User: The target is a hemerythrin domain-containing protein from a Deltaproteobacteria bacterium.

Target sequence: MRPRLLPTPAAAPSPLQALLDCHERIRRFCGGMLLLCEQPDPDDPRVVNTAERVARYLRVGLALHAQDEDESVTPRLLALALPDELLAALATQQDEHVTIEALRCEVVLGLERVVSHHTALPVVSMGHLTPLLLSHIDAEERLIFPHIPRLPQDEQQAILRELLARRQSP

Starting antibody Fv, with heavy (H:) and light (L:) chains each numbered sequentially: VH: EVQLQQSGAELVKPGASVKLSCKASGYTFTHYIMYWVKQRPGQGPEWIGEINAGTGETKFNEKFKSKATLTVDKSSSTAYIQLSSLTSEDSAVYYCSSIDRLKRGLGGLDYWGQGTTLTVSS VL: DVVMTQTPKFLLVSAGDRVTITCKASQSVGDDIAWYQQKPGQSPKLLIYYAYFRQTGVPDRFTGSGYGTDFTFTISAVQAEDLAVYFCQQDSSSPLTFGGGTKLEIK

Modelled complex:
Amino acid sequence: MRPRLLPTPAAAPSPLQALLDCHERIRRFCGGMLLLCEQPDPDDPRVVNTAERVARYLRVGLALHAQDEDESVTPRLLALALPDELLAALATQQDEHVTIEALRCEVVLGLERVVSHHTALPVVSMGHLTPLLLSHIDAEERLIFPHIPRLPQDEQQAILRELLARRQSP
Amino acid sequence: EVQLQQSGAELVKPGASVKLSCKASGYTFTHYIMYWVKQRPGQGPEWIGEINAGTGETKFNEKFKSKATLTVDKSSSTAYIQLSSLTSEDSAVYYCSSIDRLKRGLGGLDYWGQGTTLTVSS
Amino acid sequence: DVVMTQTPKFLLVSAGDRVTITCKASQSVGDDIAWYQQKPGQSPKLLIYYAYFRQTGVPDRFTGSGYGTDFTFTISAVQAEDLAVYFCQQDSSSPLTFGGGTKLEIK
Repeated sequence: MRPRLLPTPAAAPSPLQALLDCHERIRRFCGGMLLLCEQPDPDDPRVVNTAERVARYLRVGLALHAQDEDESVTPRLLALALPDELLAALATQQDEHVTIEALRCEVVLGLERVVSHHTALPVVSMGHLTPLLLSHIDAEERLIFPHIPRLPQDEQQAILRELLARRQSP
Repeated sequence: EVQLQQSGAELVKPGASVKLSCKASGYTFTHYIMYWVKQRPGQGPEWIGEINAGTGETKFNEKFKSKATLTVDKSSSTAYIQLSSLTSEDSAVYYCSSIDRLKRGLGGLDYWGQGTTLTVSS
Repeated sequence: DVVMTQTPKFLLVSAGDRVTITCKASQSVGDDIAWYQQKPGQSPKLLIYYAYFRQTGVPDRFTGSGYGTDFTFTISAVQAEDLAVYFCQQDSSSPLTFGGGTKLEIK
């Protein structure tokens, strides 16, 4: 039976809900990259402003989210008695994080050049990164995240504390 | 450079209506959403509502839905808020703020007008 | 509506002091929090979005943190030009709602 993905009661956020909120932010910034691809004029001030926000999110926010998964979630899931499906999903996640990291760096450099020098937008690398990110977070929500509520409650709260601590030390 | 220029201060009597304006320059007006915000002294701002400058579609905070009417004039790149049935509680500074549709959902409000002071006094 | 309770209402500090301002949301807003600076007689200026991202041109001394219901805004070493009212704003639920503000004064 799949765990429910509904939020916990409003007074106490859960690590699952925090990770889902991060994925919603990823989807919003993917939308931003798609819009930039449709209107790639580097001399338009609104394009430059949007490029700057997307670059900062990719540089900081996406990297922090990858750390949440790689350093806090995956090690704890590996301590459970795991179905083969989850082990395969975690292996795929790790492989995709390598590819996503390479594309993230390429897109960030391109967008930062748009901001600083009004060069052409990196539409090819954004076009590769966007669908990979969207399919990646969909798979995580389907295959990995349902196992987070199986962790003992103290381990779930430790994930949340680690997530918050990463964001307090920019 | 993006600028939002708001109309001058208004002194009006209770029960009257007033129309405040916000003229945009430095960007393509129809690509933006215009927000309106009320701020009374010593208080935080309150979101009144928004209008899509391209389509004319509006969305309101329910608190202000019967108080405020939002319109745009595309030819002059100007957004308007009309406030009706004024009371002393409507005395405030009113701000327009705009957001590029490309940035919708990507955080915060970047561009703000200078504010228009409305005083409702008998 | 999500109620944003901001504390303290006032701070009187010396230049170089560390300032901490908090906002508590009446329900979880995730990380959909922005922080604004409003200098006397001016419109609000966006400083922080998504709880911890600095807007372009905002100095490094301004930081934000938090998740869920409890959020913190910090000025690491206050300067004279930081005299302003600061407020948070949530963007998780309609209507958008703001904190009541914190007036920062410098001795």

Expert: Every structure and outcome here comes from computer prediction, not measurement.

User: Do H:aspartate 100 to glutamate and L:threonine 56 to serine make the antibody bind better?

Expert: No, predicted binding is worse, so the starting design remains the running best. In it, H:Asp100 in CDR-H3 forms a salt bridge with target Arg46, and L:Thr56 in CDR-L2 hydrogen-bonds to target Glu52. Both substitutions are conservative, yet the candidate has no reliable placement, so the cause is unclear.

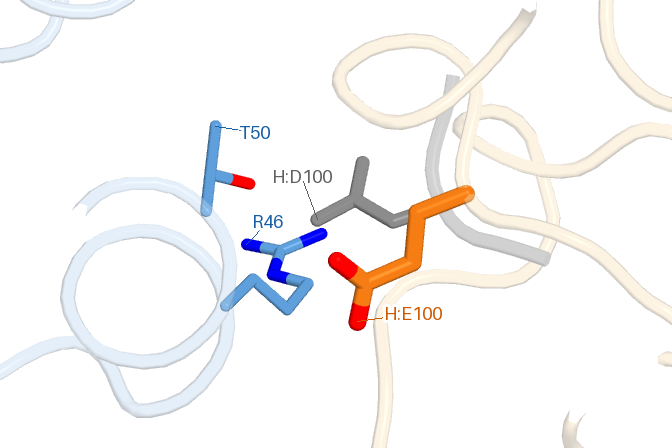
H:aspartate 100 to glutamate beside target Arg46 and Thr50, with the old side chain gray, the new one orange and target residues blue. Here and below, any dashes link polar atoms that lie close in one sampled model; the text follows the consensus of the predictions, so the two can differ.

User: Give me a call on H:glycine 107 to alanine with L:phenylalanine 53 to tyrosine: keep, cut or indifferent?

Expert: Cut; modelled binding worsens. H:Gly107 in CDR-H3 makes a backbone hydrogen bond to target Arg53, while L:Phe53 in CDR-L2 rests against target Arg56, Tyr57 and Val60. An added methyl or hydroxyl might crowd either spot, but the new pose is too uncertain to tell.

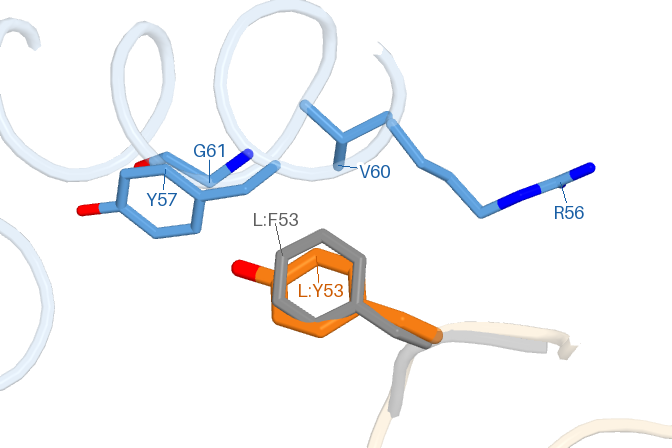
L:phenylalanine 53 to tyrosine, with target Arg56, Tyr57, Val60 and Gly61.

User: With H:tyrosine 32 to serine and H:glycine 108 to lysine, is the complex more or less stable?

Expert: Much less stable, the prediction says, so both are dropped. H:Tyr32 in CDR-H1 grazes target Arg46, and H:Gly108 in CDR-H3 grazes target Arg53. No dependable pose emerges, though lysine beside arginine could bring both crowding and repulsion.

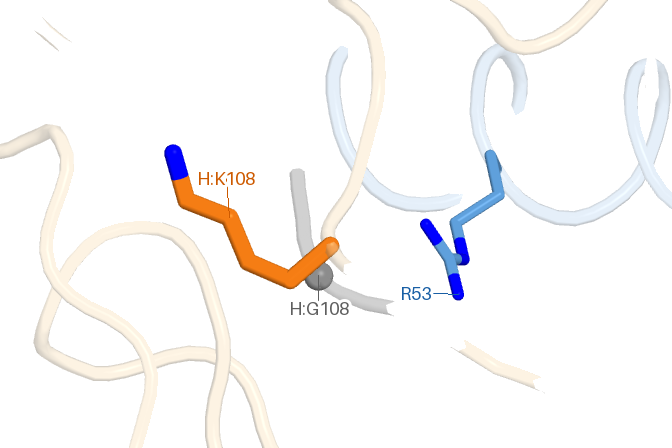
H:glycine 108 to lysine, with target Arg53.

User: Do H:glycine 108 to tyrosine and L:threonine 56 to histidine reduce affinity?

Expert: Yes, predicted affinity falls sharply, and neither stays. The candidate cannot be placed with confidence, so the fate of the L:Thr56 bond to target Glu52 is unknown. Two different large residues at H:108 now accompany large losses, suggesting little room there, although neither is tested alone.

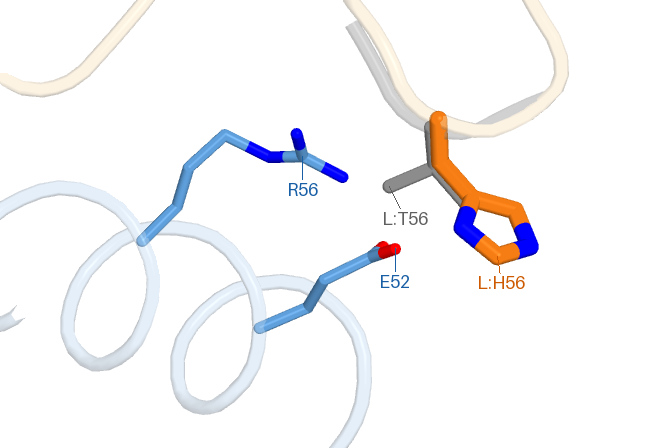
L:threonine 56 to histidine, with target Glu52 and Arg56.

User: Is H:asparagine 52 to aspartate with H:lysine 103 to serine a downgrade from the running best?

Expert: No, a predicted upgrade, and it becomes the running best. H:Lys103 in CDR-H3 lies against target Asn49, Thr50 and Arg53, close to that arginine's like charge. Serine removes the repulsion and hydrogen-bonds to Asn49 and Thr50. Nearby, H:Asp100 trades its salt bridge for a hydrogen bond to target Asn49. H:52 in CDR-H2 makes no lasting contact in either form, so serine is the likelier contributor, though that is an inference.

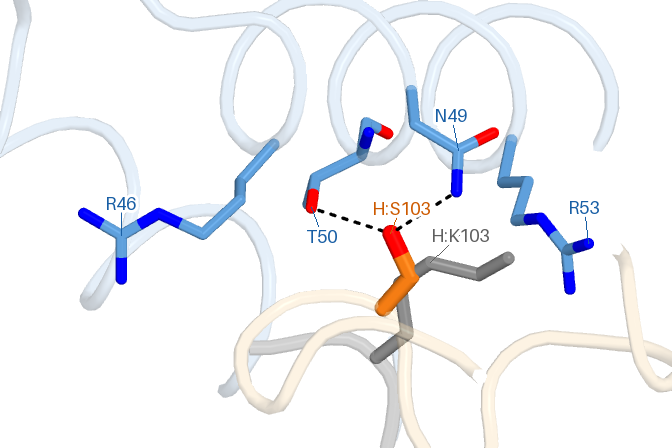
H:lysine 103 to serine, with target Arg46, Asn49, Thr50 and Arg53.

User: Do H:histidine 31 to tryptophan and L:glutamine 55 to asparagine improve binding?

Expert: No, predicted binding stays about the same, and neither is kept. In CDR-H1, tryptophan gives up histidine's hydrogen bond to target Arg46 but spreads across Asp44, Pro45 and Arg46. In CDR-L2, asparagine turns a faint contact with target Arg56 into a hydrogen bond. Several CDR-H3 contacts disappear, perhaps cancelling those gains.

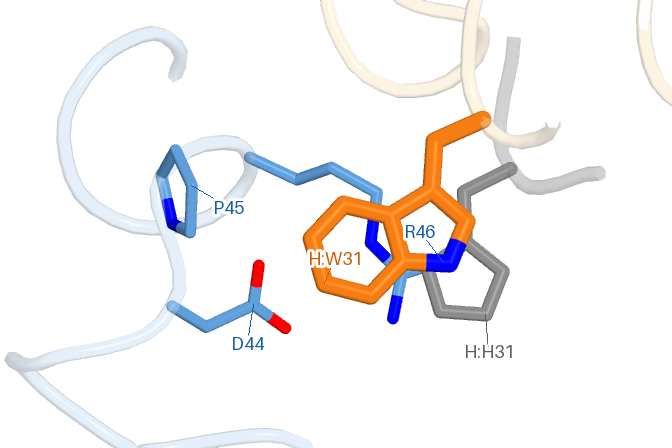
H:histidine 31 to tryptophan, with target Asp44, Pro45 and Arg46.

User: Keep, cut or indifferent on H:histidine 31 to isoleucine with H:glycine 107 to tyrosine?

Expert: Cut; computed binding worsens. Isoleucine still touches target Arg46 but cannot hydrogen-bond to it, and tyrosine leans on target Arg53, which glycine only brushes. The pose shifts, and H:Tyr32 and H:Asp100 lose their packing against Arg46. Extra bulk at H:107 may be displacing the loop.

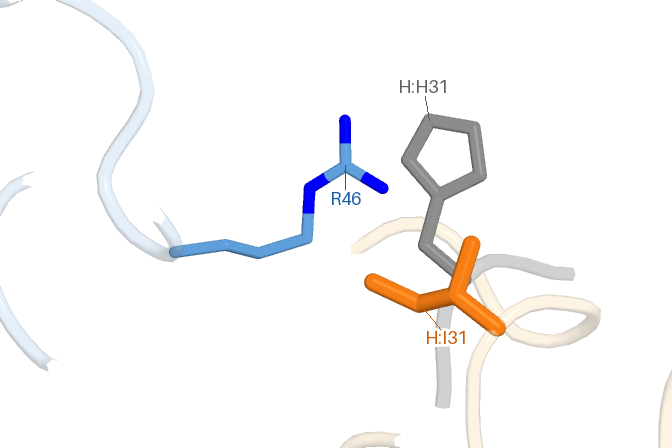
H:histidine 31 to isoleucine, with target Arg46.

User: Would H:leucine 102 to serine and L:tyrosine 52 to arginine make the complex more or less stable?

Expert: Far less stable in the prediction, so both go. H:Leu102 in CDR-H3 covers target Leu35, Arg46 and Val47. Serine reaches only Leu35 among these and adds a hydrogen bond to target Thr50, probably poor compensation on a greasy patch. In CDR-L2, L:Tyr52 sits against target Arg167 and Pro170; arginine retains only the Arg167 contact, pairing positive side chains.

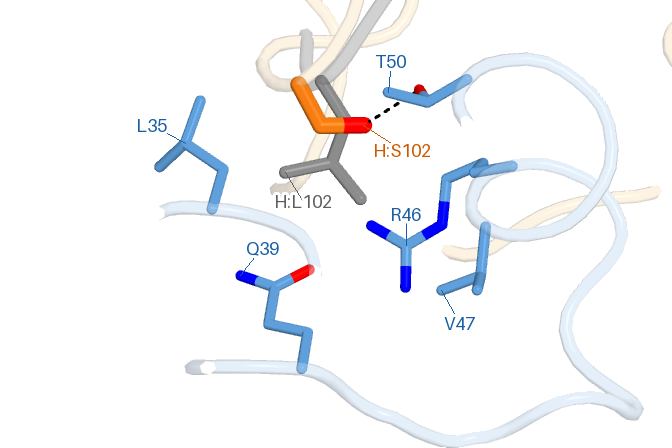
H:leucine 102 to serine, with target Leu35, Arg46, Val47 and Thr50.

User: Do H:aspartate 110 to serine and L:serine 28 to lysine lower affinity?

Expert: No, predicted affinity seems steady, and the running best stands. H:Asp110 in CDR-H3 has a hydrogen bond to target Asn49 and a salt bridge to Arg53; serine offers just a hydrogen bond to Arg53. L:28 in CDR-L1 stays peripheral, with lysine skimming target Ala11. The contacts do not explain why losing the salt bridge costs so little.

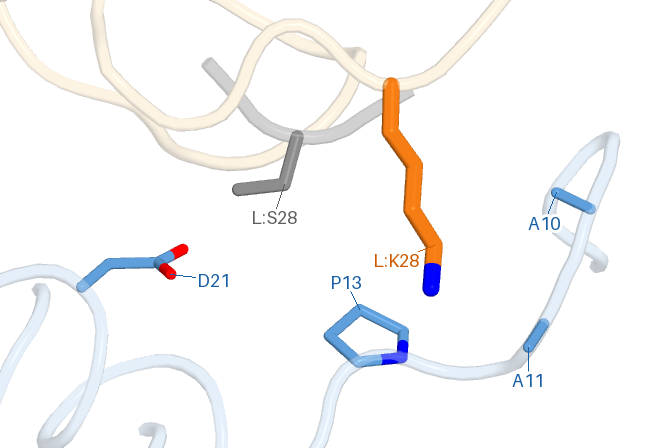
L:serine 28 to lysine, with target Ala10, Ala11, Pro13 and Asp21.

User: Should H:leucine 106 to asparagine with H:glycine 107 to serine count as a downgrade?

Expert: Yes, a large predicted downgrade, so it is discarded. H:Leu106 in CDR-H3 nestles against target Arg28, Phe29 and Arg53, and its backbone bonds to Arg53. Asparagine loses that bond and the Arg28 contact, serine hardly engages Arg53, and the pose moves. A short polar side chain probably fills this site poorly.

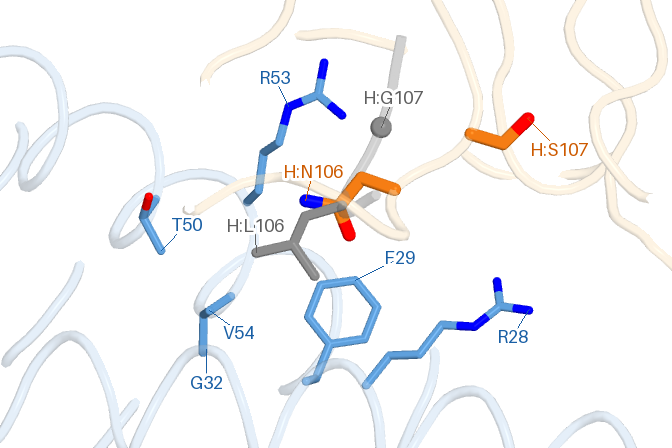
H:leucine 106 to asparagine and H:glycine 107 to serine, with target Arg28, Phe29 and Arg53.

User: Is binding better with H:isoleucine 99 to arginine and H:leucine 106 to aspartate?

Expert: No, it is predicted to be much worse, and both are rejected. H:Ile99 in CDR-H3 only skims target Arg53. The new pose is unreliable, but arginine could repel Arg53, and aspartate would replace leucine's nonpolar contact with target Phe29 by a charge.

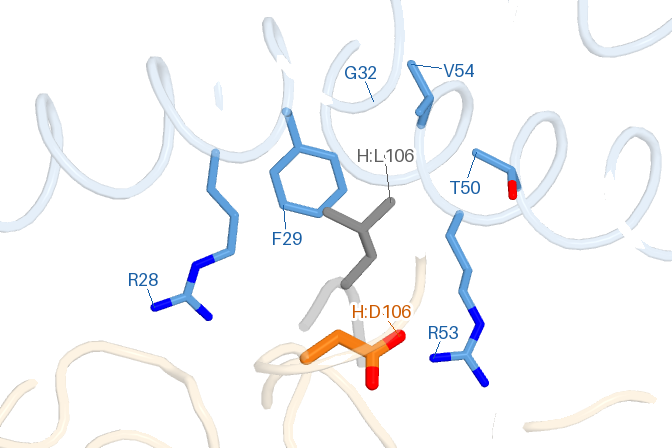
H:leucine 106 to aspartate, laid onto the earlier design's pose, with target Arg28, Phe29 and Arg53.

User: What is the call on H:glycine 105 to aspartate with L:aspartate 31 to phenylalanine?

Expert: Keep; predicted binding improves, making this the running best. L:31 in CDR-L1 gives up a salt bridge with target Arg25 and lays its new ring against target Leu163 and Arg167. H:105 in CDR-H3 goes from brushing target Arg28 to lightly touching Arg2, Arg25 and Arg28. Both nonpolar burial and an acid among arginines could help, and their shares cannot be separated.

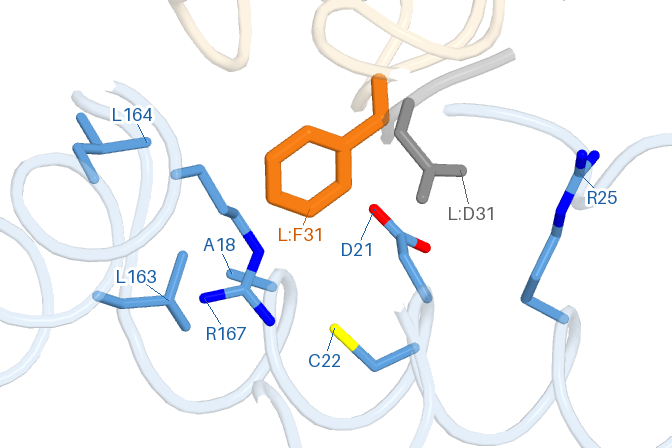
L:aspartate 31 to phenylalanine, with target Arg25, Leu163, Leu164 and Arg167.

User: Is the complex more or less stable with H:leucine 106 to arginine and H:glycine 107 to glutamate?

Expert: About equally stable as modelled, so the running best is unchanged. Arginine loses leucine's packing and approaches the like charge of target Arg28. However, the pose shifts and glutamate, unlike the lightly engaged glycine, forms a salt bridge with target Arg25, which may offset the loss.

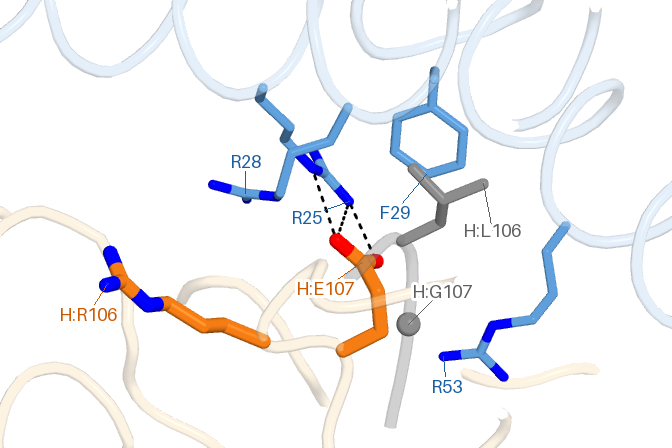
H:leucine 106 to arginine and H:glycine 107 to glutamate, with the old binder laid onto the new pose beside target Arg25, Arg28, Phe29 and Arg53.

User: Do H:arginine 104 to tyrosine and H:leucine 109 to isoleucine reduce affinity?

Expert: No, predicted affinity seems to increase, and both CDR-H3 substitutions join the running best. H:Arg104 hovers near target Met1 and Arg2, whereas tyrosine makes a backbone hydrogen bond to Arg2. H:Leu102 also regains contact with target Val47. Removing a positive charge may help, and H:109, which has no consistent target contact, could influence loop shape.

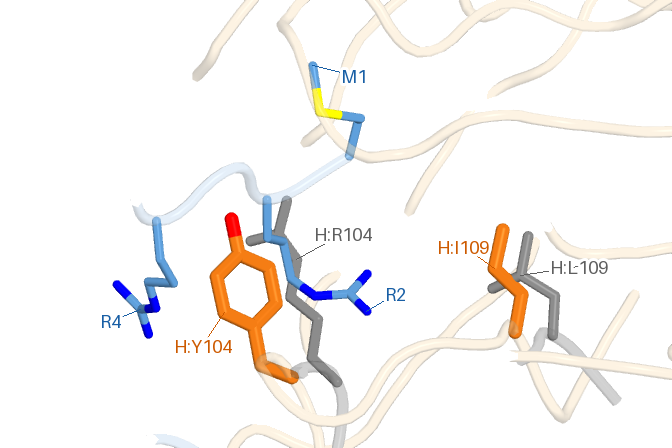
H:arginine 104 to tyrosine and H:leucine 109 to isoleucine, with target Met1, Arg2 and Arg4.

User: Is H:histidine 31 to tyrosine with L:serine 94 to tyrosine a downgrade?

Expert: No, essentially a lateral move in the prediction, and it is not adopted. H:Tyr31 keeps the packing against target Arg46 without histidine's hydrogen bond. In CDR-L3, L:Tyr94 settles against target Pro3, which serine scarcely reaches, but L:Leu96 loses target Met1.

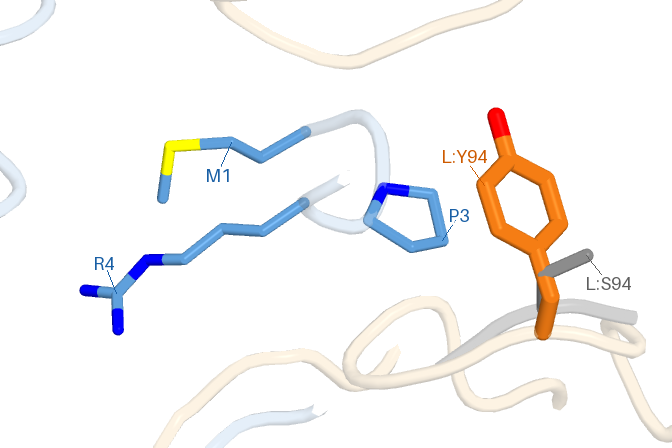
L:serine 94 to tyrosine, with target Met1, Pro3 and Arg4.

User: Do H:glycine 107 to tyrosine and L:tyrosine 52 to aspartate improve binding?

Expert: No, predicted binding is worse, so neither is kept. H:Tyr107 preserves glycine's backbone bond to target Arg53 and adds packing and a hydrogen bond with Arg28. L:Asp52 gains a salt bridge with target Arg25 but loses tyrosine's contact with Leu64 and hydrogen bond to Arg167. The ring may matter more than the added charge pair, though H:Tyr107 also appears in an earlier weaker candidate.

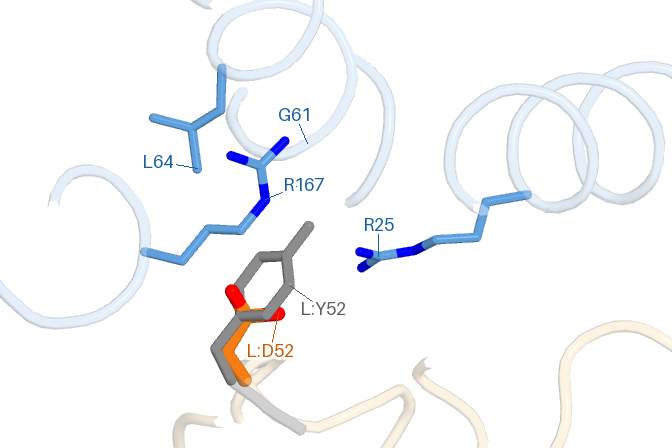
L:tyrosine 52 to aspartate, with target Arg25, Gly61, Leu64 and Arg167.

User: Which design is best overall?

Expert: The one carrying H:Asp52, H:Ser103, H:Tyr104, H:Asp105, H:Ile109 and L:Phe31. Its predicted binding is far better than the starting design's, and its modelled interface is confident.

Final sequence: VH: EVQLQQSGAELVKPGASVKLSCKASGYTFTHYIMYWVKQRPGQGPEWIGEIDAGTGETKFNEKFKSKATLTVDKSSSTAYIQLSSLTSEDSAVYYCSSIDRLSYDLGGIDYWGQGTTLTVSS VL: DVVMTQTPKFLLVSAGDRVTITCKASQSVGFDIAWYQQKPGQSPKLLIYYAYFRQTGVPDRFTGSGYGTDFTFTISAVQAEDLAVYFCQQDSSSPLTFGGGTKLEIK

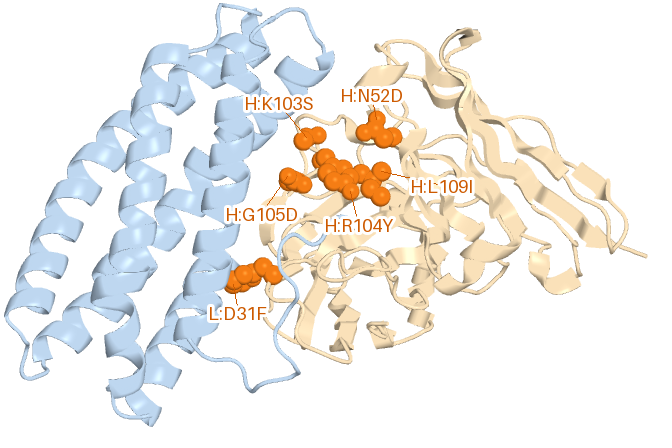
The whole final complex, with the target pale blue, the binder pale orange and side chains that differ from the start as orange spheres.

User: What does this target want from a binder?

Expert: The predictions favor nonpolar and aromatic side chains on the patches between its many arginines. In CDR-H3, H:Leu102 covers target Leu35 and Val47, and H:Leu106 covers Phe29. On the light chain, L:Phe31 meets target Leu163 and Arg167, L:Tyr52 meets Leu64 and Arg167, and L:Phe53 meets Tyr57 and Val60. Framework L:Tyr67 lies along target Ala18 and Leu164 and bonds to Asp21.

Around these, they favor acidic or neutral partners: L:Asp32 for target Arg28, H:Asp100 near Arg46 and Asn49, H:Asp110 or possibly serine for Arg53, and L:Thr56 for Glu52. A small polar residue suits H:103, an aromatic suits H:31, and tyrosine is favored over arginine at H:104.

They generally disfavor added positive charge near the target's arginines, short polar replacements for the CDR-H3 leucines, charged residues at L:52 and bulk at H:108. Glycine is the safest choice at H:107, where only glutamate, paired with H:Arg106, holds level. Because every candidate pairs substitutions, these single-position preferences remain inferences.